Nanobody variants against an antibiotic biosynthesis monooxygenase

A lone arginine sat on a loop beside an otherwise largely nonpolar stretch of helix and strand. This was the nanobody's site on the target, an antibiotic biosynthesis monooxygenase from Epsilonproteobacteria.

Target sequence: MVTVFTKFPVKPEFKEEYTAHLKEAVKKHNIEDQAGCTAMNLLAPQSNPMTGENNTFIIETVWENMKSFMAYTQSDAFKKSHENMPPMEWFAGRPSVEVYETID

Starting nanobody: QVQLVESGGGLVQAGGSLRLSCAASRYIEDVIFMAWFRRAPGKEREFVAAIFAVNGATYYADSVKGRFTISRDHAKNTVSLQMNSLRPEDTAVYYCAIIAWVLVDGGWLIKLYWGQGTRVTVSA

Folding the sequences together gives this model.
């Protein structure tokens, strides 16, 4: 299994707006319906004394294999989900993508 | 306007090797991953290999694991595919793909760049 974390650093003053944006995007695009997608989670950052300040939202998607994820990146669903991005001023930094394989 | 150009395709006997290369007409910033796809006659395009920019992690389709190696030249932002122990079923048009973050008016977008393809034919 392959897990993809798409990370968006968001300025604290736009945290509520960005949360609302993510909820609407999920309703519109249904990434979980893609062939080979086994889970999707929208993760809001939490700050605490142990880990410190955290302003990064994560879209977590889980795929059976890299083939399934790569097929999604070629799909019309992928293109459409990237047409309406939030204003640049909401972001505290560059987005990033991290990929992990499940350890058996 | 970025164009990707593949090279290194051709005719090779089974058991042989080829090395494909992909070059962009301009340097592409903020690359997420580079990949190779292929399309055999009468079939859908399929994933072959990918390399991720963040940590250099590589991924392969099961059908090519152990035979193909993807690599990236960071300085030229090019991607290559070393294909060893070629089989007739590897016959296809091979396409280079690059996915990157692009900063446009008002936000970050993901853009997918495709090449025109290079033909690989593996004879028995």
């Amino acid at each position: 299994m392959v897990t993809v974390f798409t990370k968006f650093p968001v300025k604290p003053e736009f945290k509520e707006e960005y949360t609302a944006h993510l909820k609407e995007a999920v309703k519109k695009h249904n990434i979980e319906d893609q062939a080979g997608c086994t889970a999707m989670n929208l993760l809001a950052p939490q700050s605490n004394p142990m880990t410190g300040e955290n302003n990064t939202f994560i879209i977590e998607t889980v795929w059976e294999n890299m083939k399934s994820f790569m097929a999604y990146t070629q799909s019309d669903a992928f293109k459409k989900s990237h047409e309406n991005m939030p204003p640049m001023e909401w972001f505290a930094g560059r987005p990033s993508v991290e990929v992990y394989e499940t350890i058996d | 306007q970025v164009q990707l150009v593949e090279s290194g395709g051709g005719l090779v006997q089974a058991g042989g090797s080829l090395r494909l290369s992909c070059a962009a007409s301009r340097y592409i910033e903020d690359v997420i991953f580079m990949a190779w796809f292929r399309r055999a006659p009468g079939k859908e395009r399929e994933f072959v290999a990918a390399i991720f920019a963040v940590n250099g992690a590589t991924y392969y389709a099961d059908s090519v694991k152990g035979r193909f190696t993807i690599s990236r030249d960071h300085a030229k932002n090019t991607v290559s595919l070393q294909m060893n122990s070629l089989r007739p079923e590897d016959t296809a048009v091979y396409y280079c793909a690059i996915i990157a973050w692009v900063l446009v008016d008002g936000g970050w977008l993901i853009k997918l760049y495709w090449g025109q393809g290079t033909r690989v034919t593996v004879s028995a």

Every structure and binding effect here was computed, not measured. Numbering runs sequentially along each chain rather than by an antibody scheme. All edits were in the nanobody, each made on the best design so far, the parent sequence.

The first mutant, D30G with G107R, was predicted to bind far more tightly and became the parent sequence. In CDR3, Arg107 hydrogen-bonded to the backbone of target Met85 and lay against Pro87, where glycine had only grazed the loop. Removing Asp30 cost CDR1 a salt bridge to target Arg94, but the binder's Glu29 took it over. Neither edit could be credited alone.

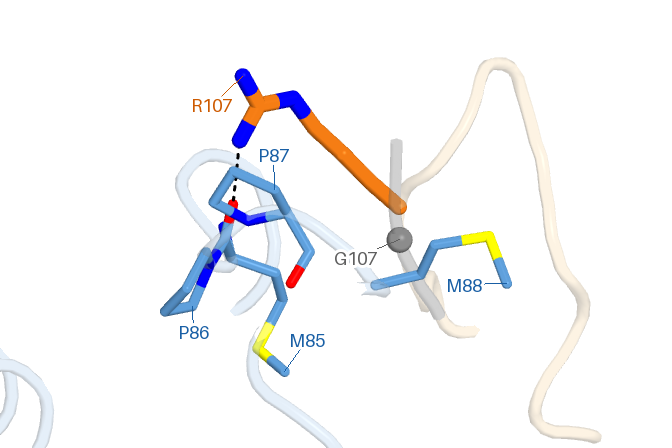
G107R, with the old side chain gray, the new one orange, and target Met85, Pro86, Pro87 and Met88 blue. Throughout, dashed lines are the polar contacts of just the one model drawn; the description keeps to bonds found in a majority of the models.

V54I with R107P gave a far poorer predicted binder. Proline touched target Met85 but lost the hydrogen bond and the Pro87 contact, while Ile54 in CDR2 only brushed target Glu98, where valine had rested. Binder Asn55 and Trp101 also lost hydrogen bonds, suggesting that the disturbance spread along both loops.

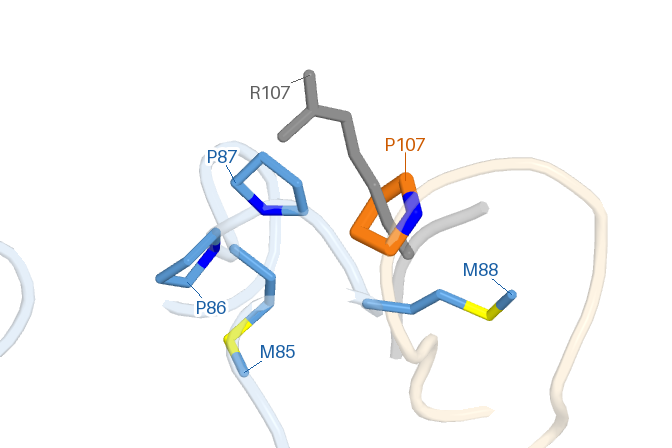
R107P beside target Met85 through Met88.

L103F with W108F was computed to be unfavorable. Position 103 still met target Met88, and Phe108 touched the same target residues as tryptophan: Met88, Phe91, Gly93, Arg94 and Pro95. The contacts did not explain the loss, although a smaller ring may have covered that surface less fully.

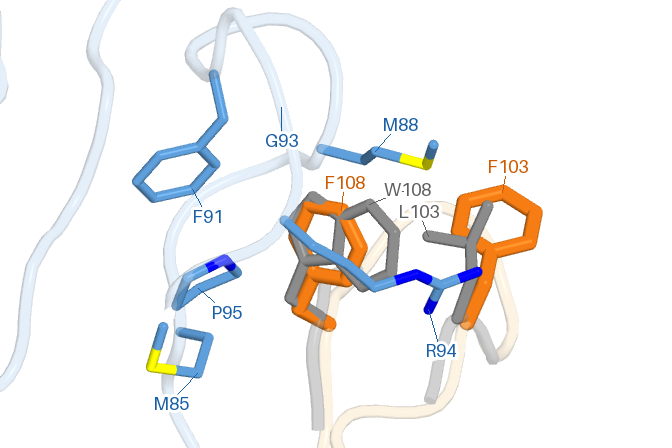
L103F and W108F with target Met88, Phe91, Arg94 and Pro95.

The pair L103M and W108N was predicted to bind much more weakly. Met103 preserved the contact with target Met88, but Asn108 let go of Phe91, Gly93, Arg94 and Pro95. A small amide was probably a poor substitute for the broad indole, though the accompanying edit may have contributed.

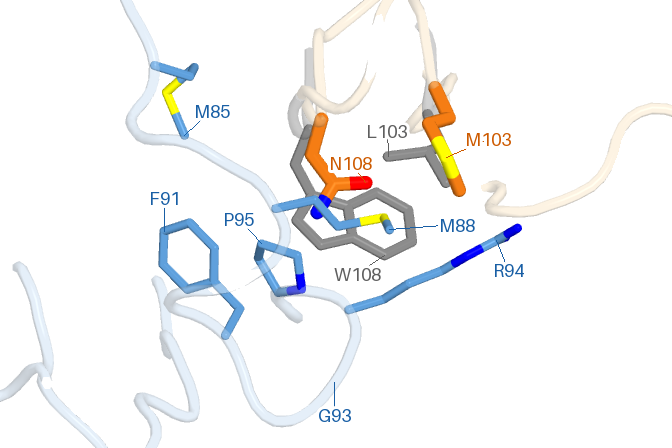
L103M and W108N with target Met88, Phe91, Arg94 and Pro95.

On its own, W108D was expected to hurt. Aspartate formed a salt bridge with target Arg94 but abandoned the rest of tryptophan's footprint, and binder Glu29 lost its own bridge to that arginine. The mutant apparently gave up nonpolar packing merely to exchange one ion pair for another.

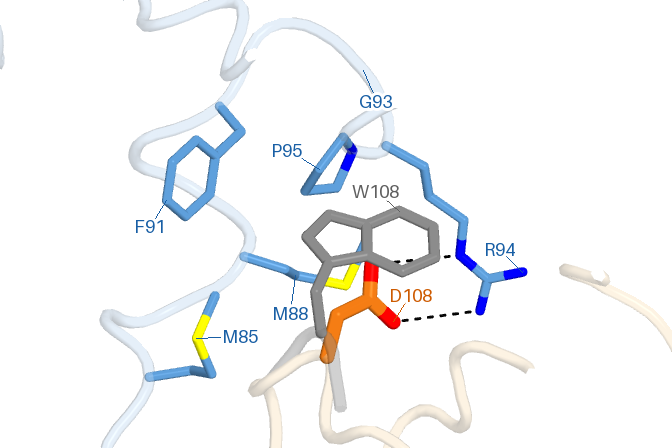
W108D near target Met88, Phe91 and Arg94.

With I110P, the nanobody was more likely to bind, by the model, and the edit was kept. Proline sat against target Phe78 and His82, just as isoleucine had. Elsewhere, binder Phe33 reached target Phe69, binder Tyr59 reached target Val2, and binder Trp101 traded target Met85 for Thr6. Proline's constrained backbone may have seated CDR3 a little differently.

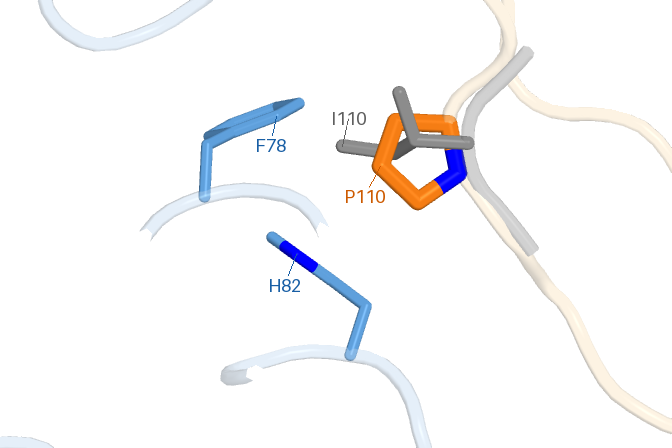
I110P against target Phe78 and His82.

L109Y left predicted binding about the same, and the parent sequence stood. Leucine had touched target His82 and Met85, whereas tyrosine kept only His82, so that Met85 contact seemed dispensable.

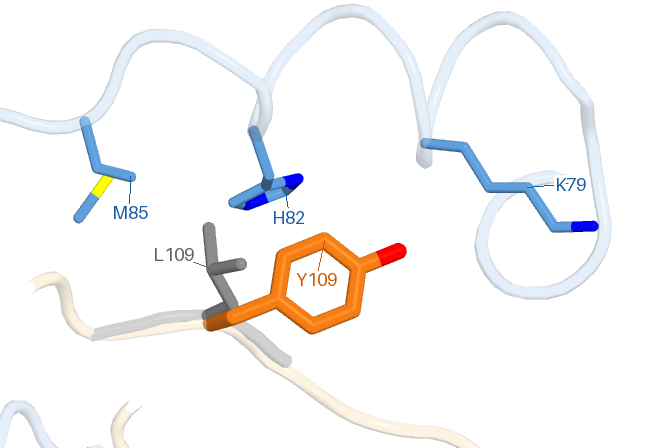
L109Y with target Lys79, His82 and Met85.

Combining G30S and F33I in CDR1 was computed to be unfavorable. Ser30 gained a hydrogen bond to target Arg94, which glycine had scarcely reached. Ile33 stayed on target Phe69 and Met70 but lost Thr73, and binder Phe52 came away from Met70. Poorer packing along the helix plausibly outweighed the new polar contact.

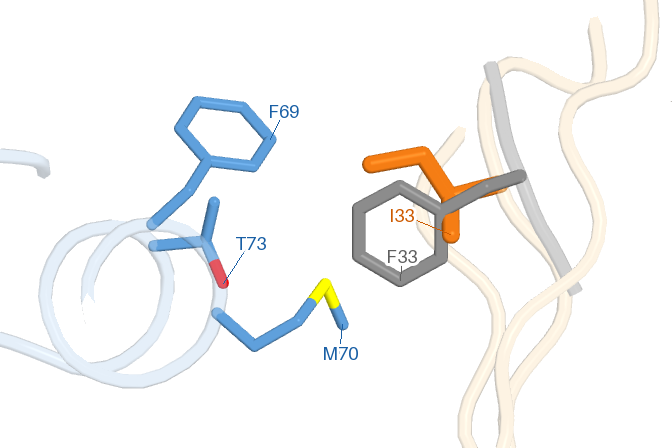
F33I with target Phe69, Met70 and Thr73.

The F33W mutant was predicted to bind more weakly. Tryptophan hydrogen-bonded to target Thr73 and reached Gln74, but left Phe69. The binder's Phe37, Phe47 and Phe52 lost target Met70, Met66 and Val97, respectively, as though the larger ring had crowded its aromatic neighbors.

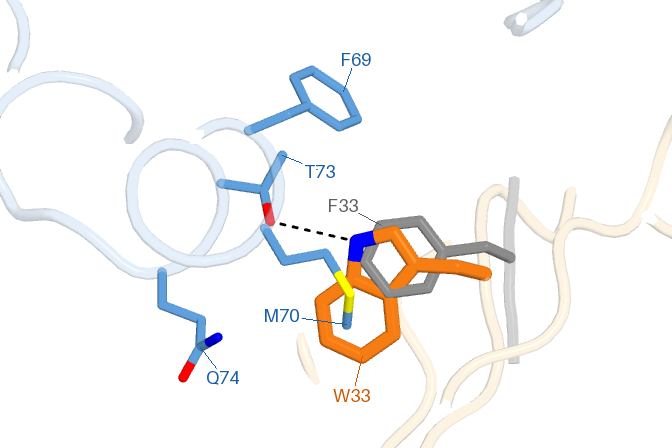
F33W with target Phe69, Met70, Thr73 and Gln74.

E29W was computed to be roughly neutral and was not carried forward. The salt bridge to target Arg94 gave way to a glancing touch from tryptophan. That ion pair was perhaps worth little, as is common when water competes for both charges.

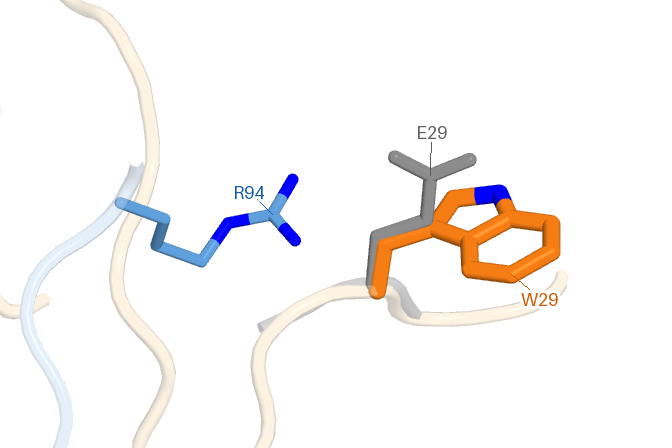
E29W beside target Arg94.

Y59V together with W108L made a poorer predicted binder. Val59 held target Met66 but lost Val2 and Val99, including tyrosine's hydrogen bond to the Val99 backbone. Leu108 retained only target Met88 and Arg94. Both edits replaced a ring with a smaller side chain, and either could have caused the loss.

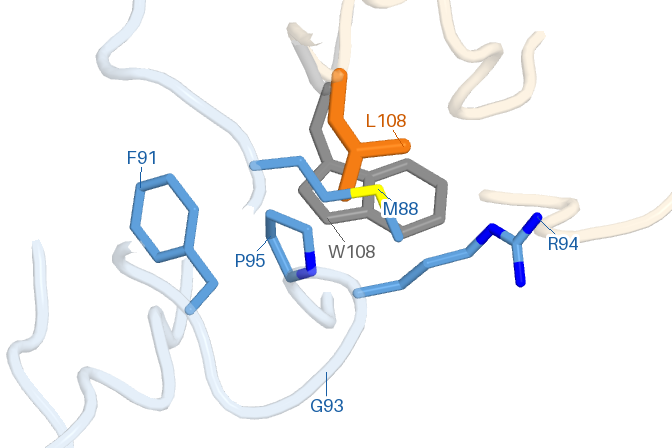
W108L with target Met88, Phe91, Gly93, Arg94 and Pro95.

A mutant carrying F52Y and P110A was less likely to bind, by the model. Phe52 had spanned the target's helix and strand. Tyrosine hydrogen-bonded to the backbone of target Val97 and kept Val99, but left Met66, Phe69 and Met70, so satisfying the hydroxyl may have drawn the ring off the helix. Ala110 still met target Phe78 and made a backbone hydrogen bond to His82, but lacked proline's rigidity.

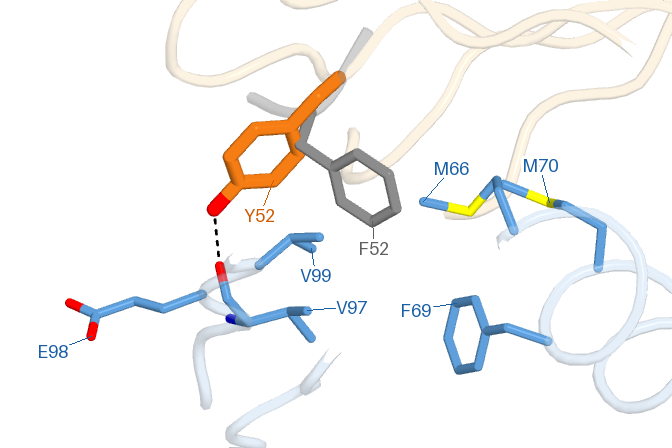
F52Y among target Met66, Phe69, Met70, Val97 and Val99.

T58I with I99L was expected to help, and both edits entered the parent sequence. Leu99 added target Thr73 to the Phe78 contact that isoleucine had made. Position 58 had no consistent target contact before or after, yet nearby binder Asn55 settled against target Glu98, binder Ala57 met target Val99, and binder Tyr59 hydrogen-bonded to the backbone of target Glu101. An indirect effect through CDR2 was therefore also possible.

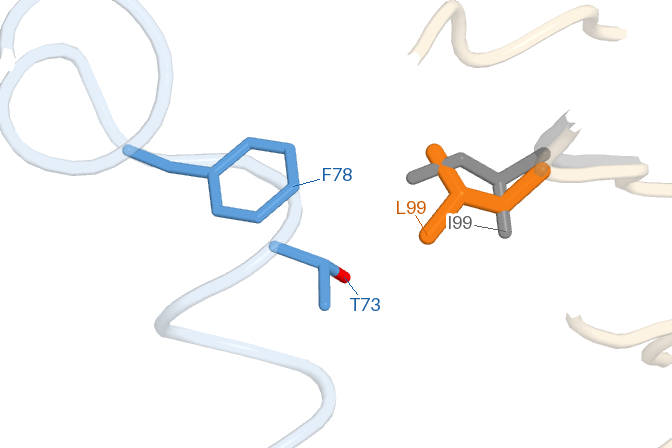
I99L with target Thr73 and Phe78.

R107N with L109F made little difference to predicted binding, and neither was kept. Asn107 lost arginine's hydrogen bond to target Met85 and only skimmed the loop, while Phe109 held target His82 but not Met85. This cautioned against attributing the first mutant's large gain to arginine's contacts alone.

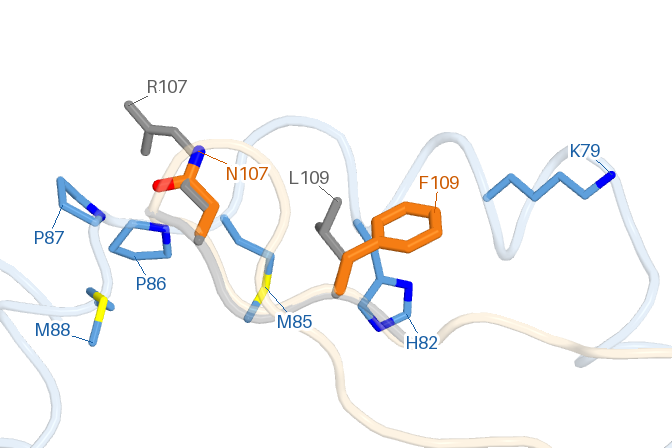
R107N and L109F with target His82, Met85 and Pro87.

Y59F with L99I was predicted to bind about as well as the parent sequence, which stayed in place. Phe59 lost the hydrogen bond but still covered target Val2, Met66 and Val99 and touched Glu101, suggesting that the ring mattered more than the hydroxyl. Ile99 gave up target Thr73 with no evident net cost, leaving leucine's share of the earlier gain uncertain.

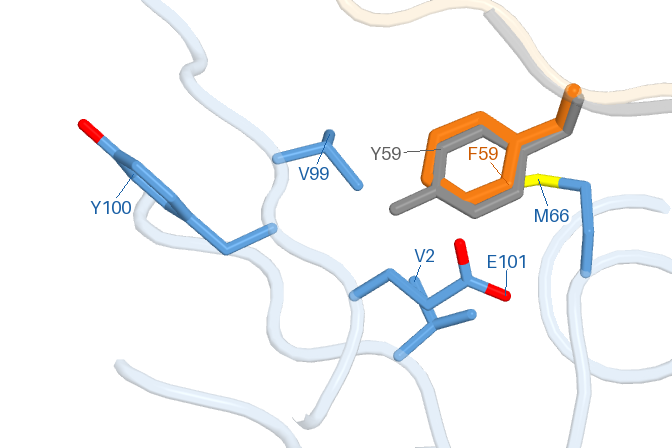
Y59F with target Val2, Met66, Val99 and Glu101.

F33R with R107W was computed to be strongly unfavorable. Arg33 kept target Met70 and Thr73 and added a hydrogen bond to the latter, but binder Phe52 lost Met70. Trp107 lay along target Met85, Pro86 and Pro87 without arginine's hydrogen bond. Placing a charge in the nonpolar patch at position 33 seemed the likelier cause, although the edits were not separated.

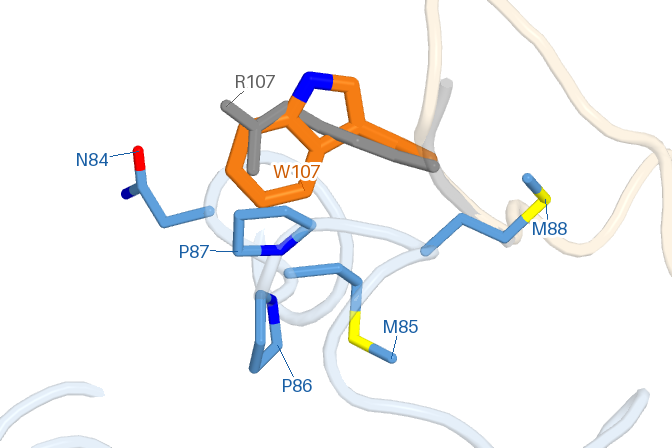
R107W along target Met85, Pro86 and Pro87.

The best design overall carried D30G, T58I, I99L, G107R and I110P. It was predicted to bind far more tightly than the start, with a confidently modelled interface.

Final nanobody: QVQLVESGGGLVQAGGSLRLSCAASRYIEGVIFMAWFRRAPGKEREFVAAIFAVNGAIYYADSVKGRFTISRDHAKNTVSLQMNSLRPEDTAVYYCAILAWVLVDGRWLPKLYWGQGTRVTVSA

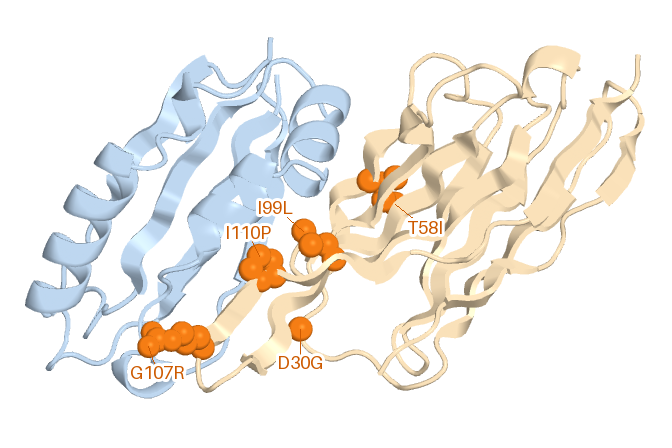
The whole final complex, with the target pale blue, the binder pale orange, and side chains that differ from the start as orange spheres.

Taken together, the predictions favored well-fitted nonpolar coverage of this target. Over the target's Met66 to Thr73 helix and the neighboring strand, they preferred phenylalanine at binder positions 33 and 52, alongside framework Phe37 and Phe47, and an aromatic ring at 59. Against the target's Met88 to Pro95 stretch they preferred binder Trp108, and against target Phe78 and His82, binder Pro110. The binder's Gly30 with Arg107, and Ile58 with Leu99, were favored as pairs, while positions 29 and 109 tolerated aromatic replacements. The predictions argued against shrinking position 108 or enlarging 33 and, on the evidence of paired edits only, against isoleucine or arginine at 33, tyrosine at 52, valine at 59 and proline at 107. Above all, they disfavored gaining a hydrogen bond or salt bridge at the expense of aromatic packing.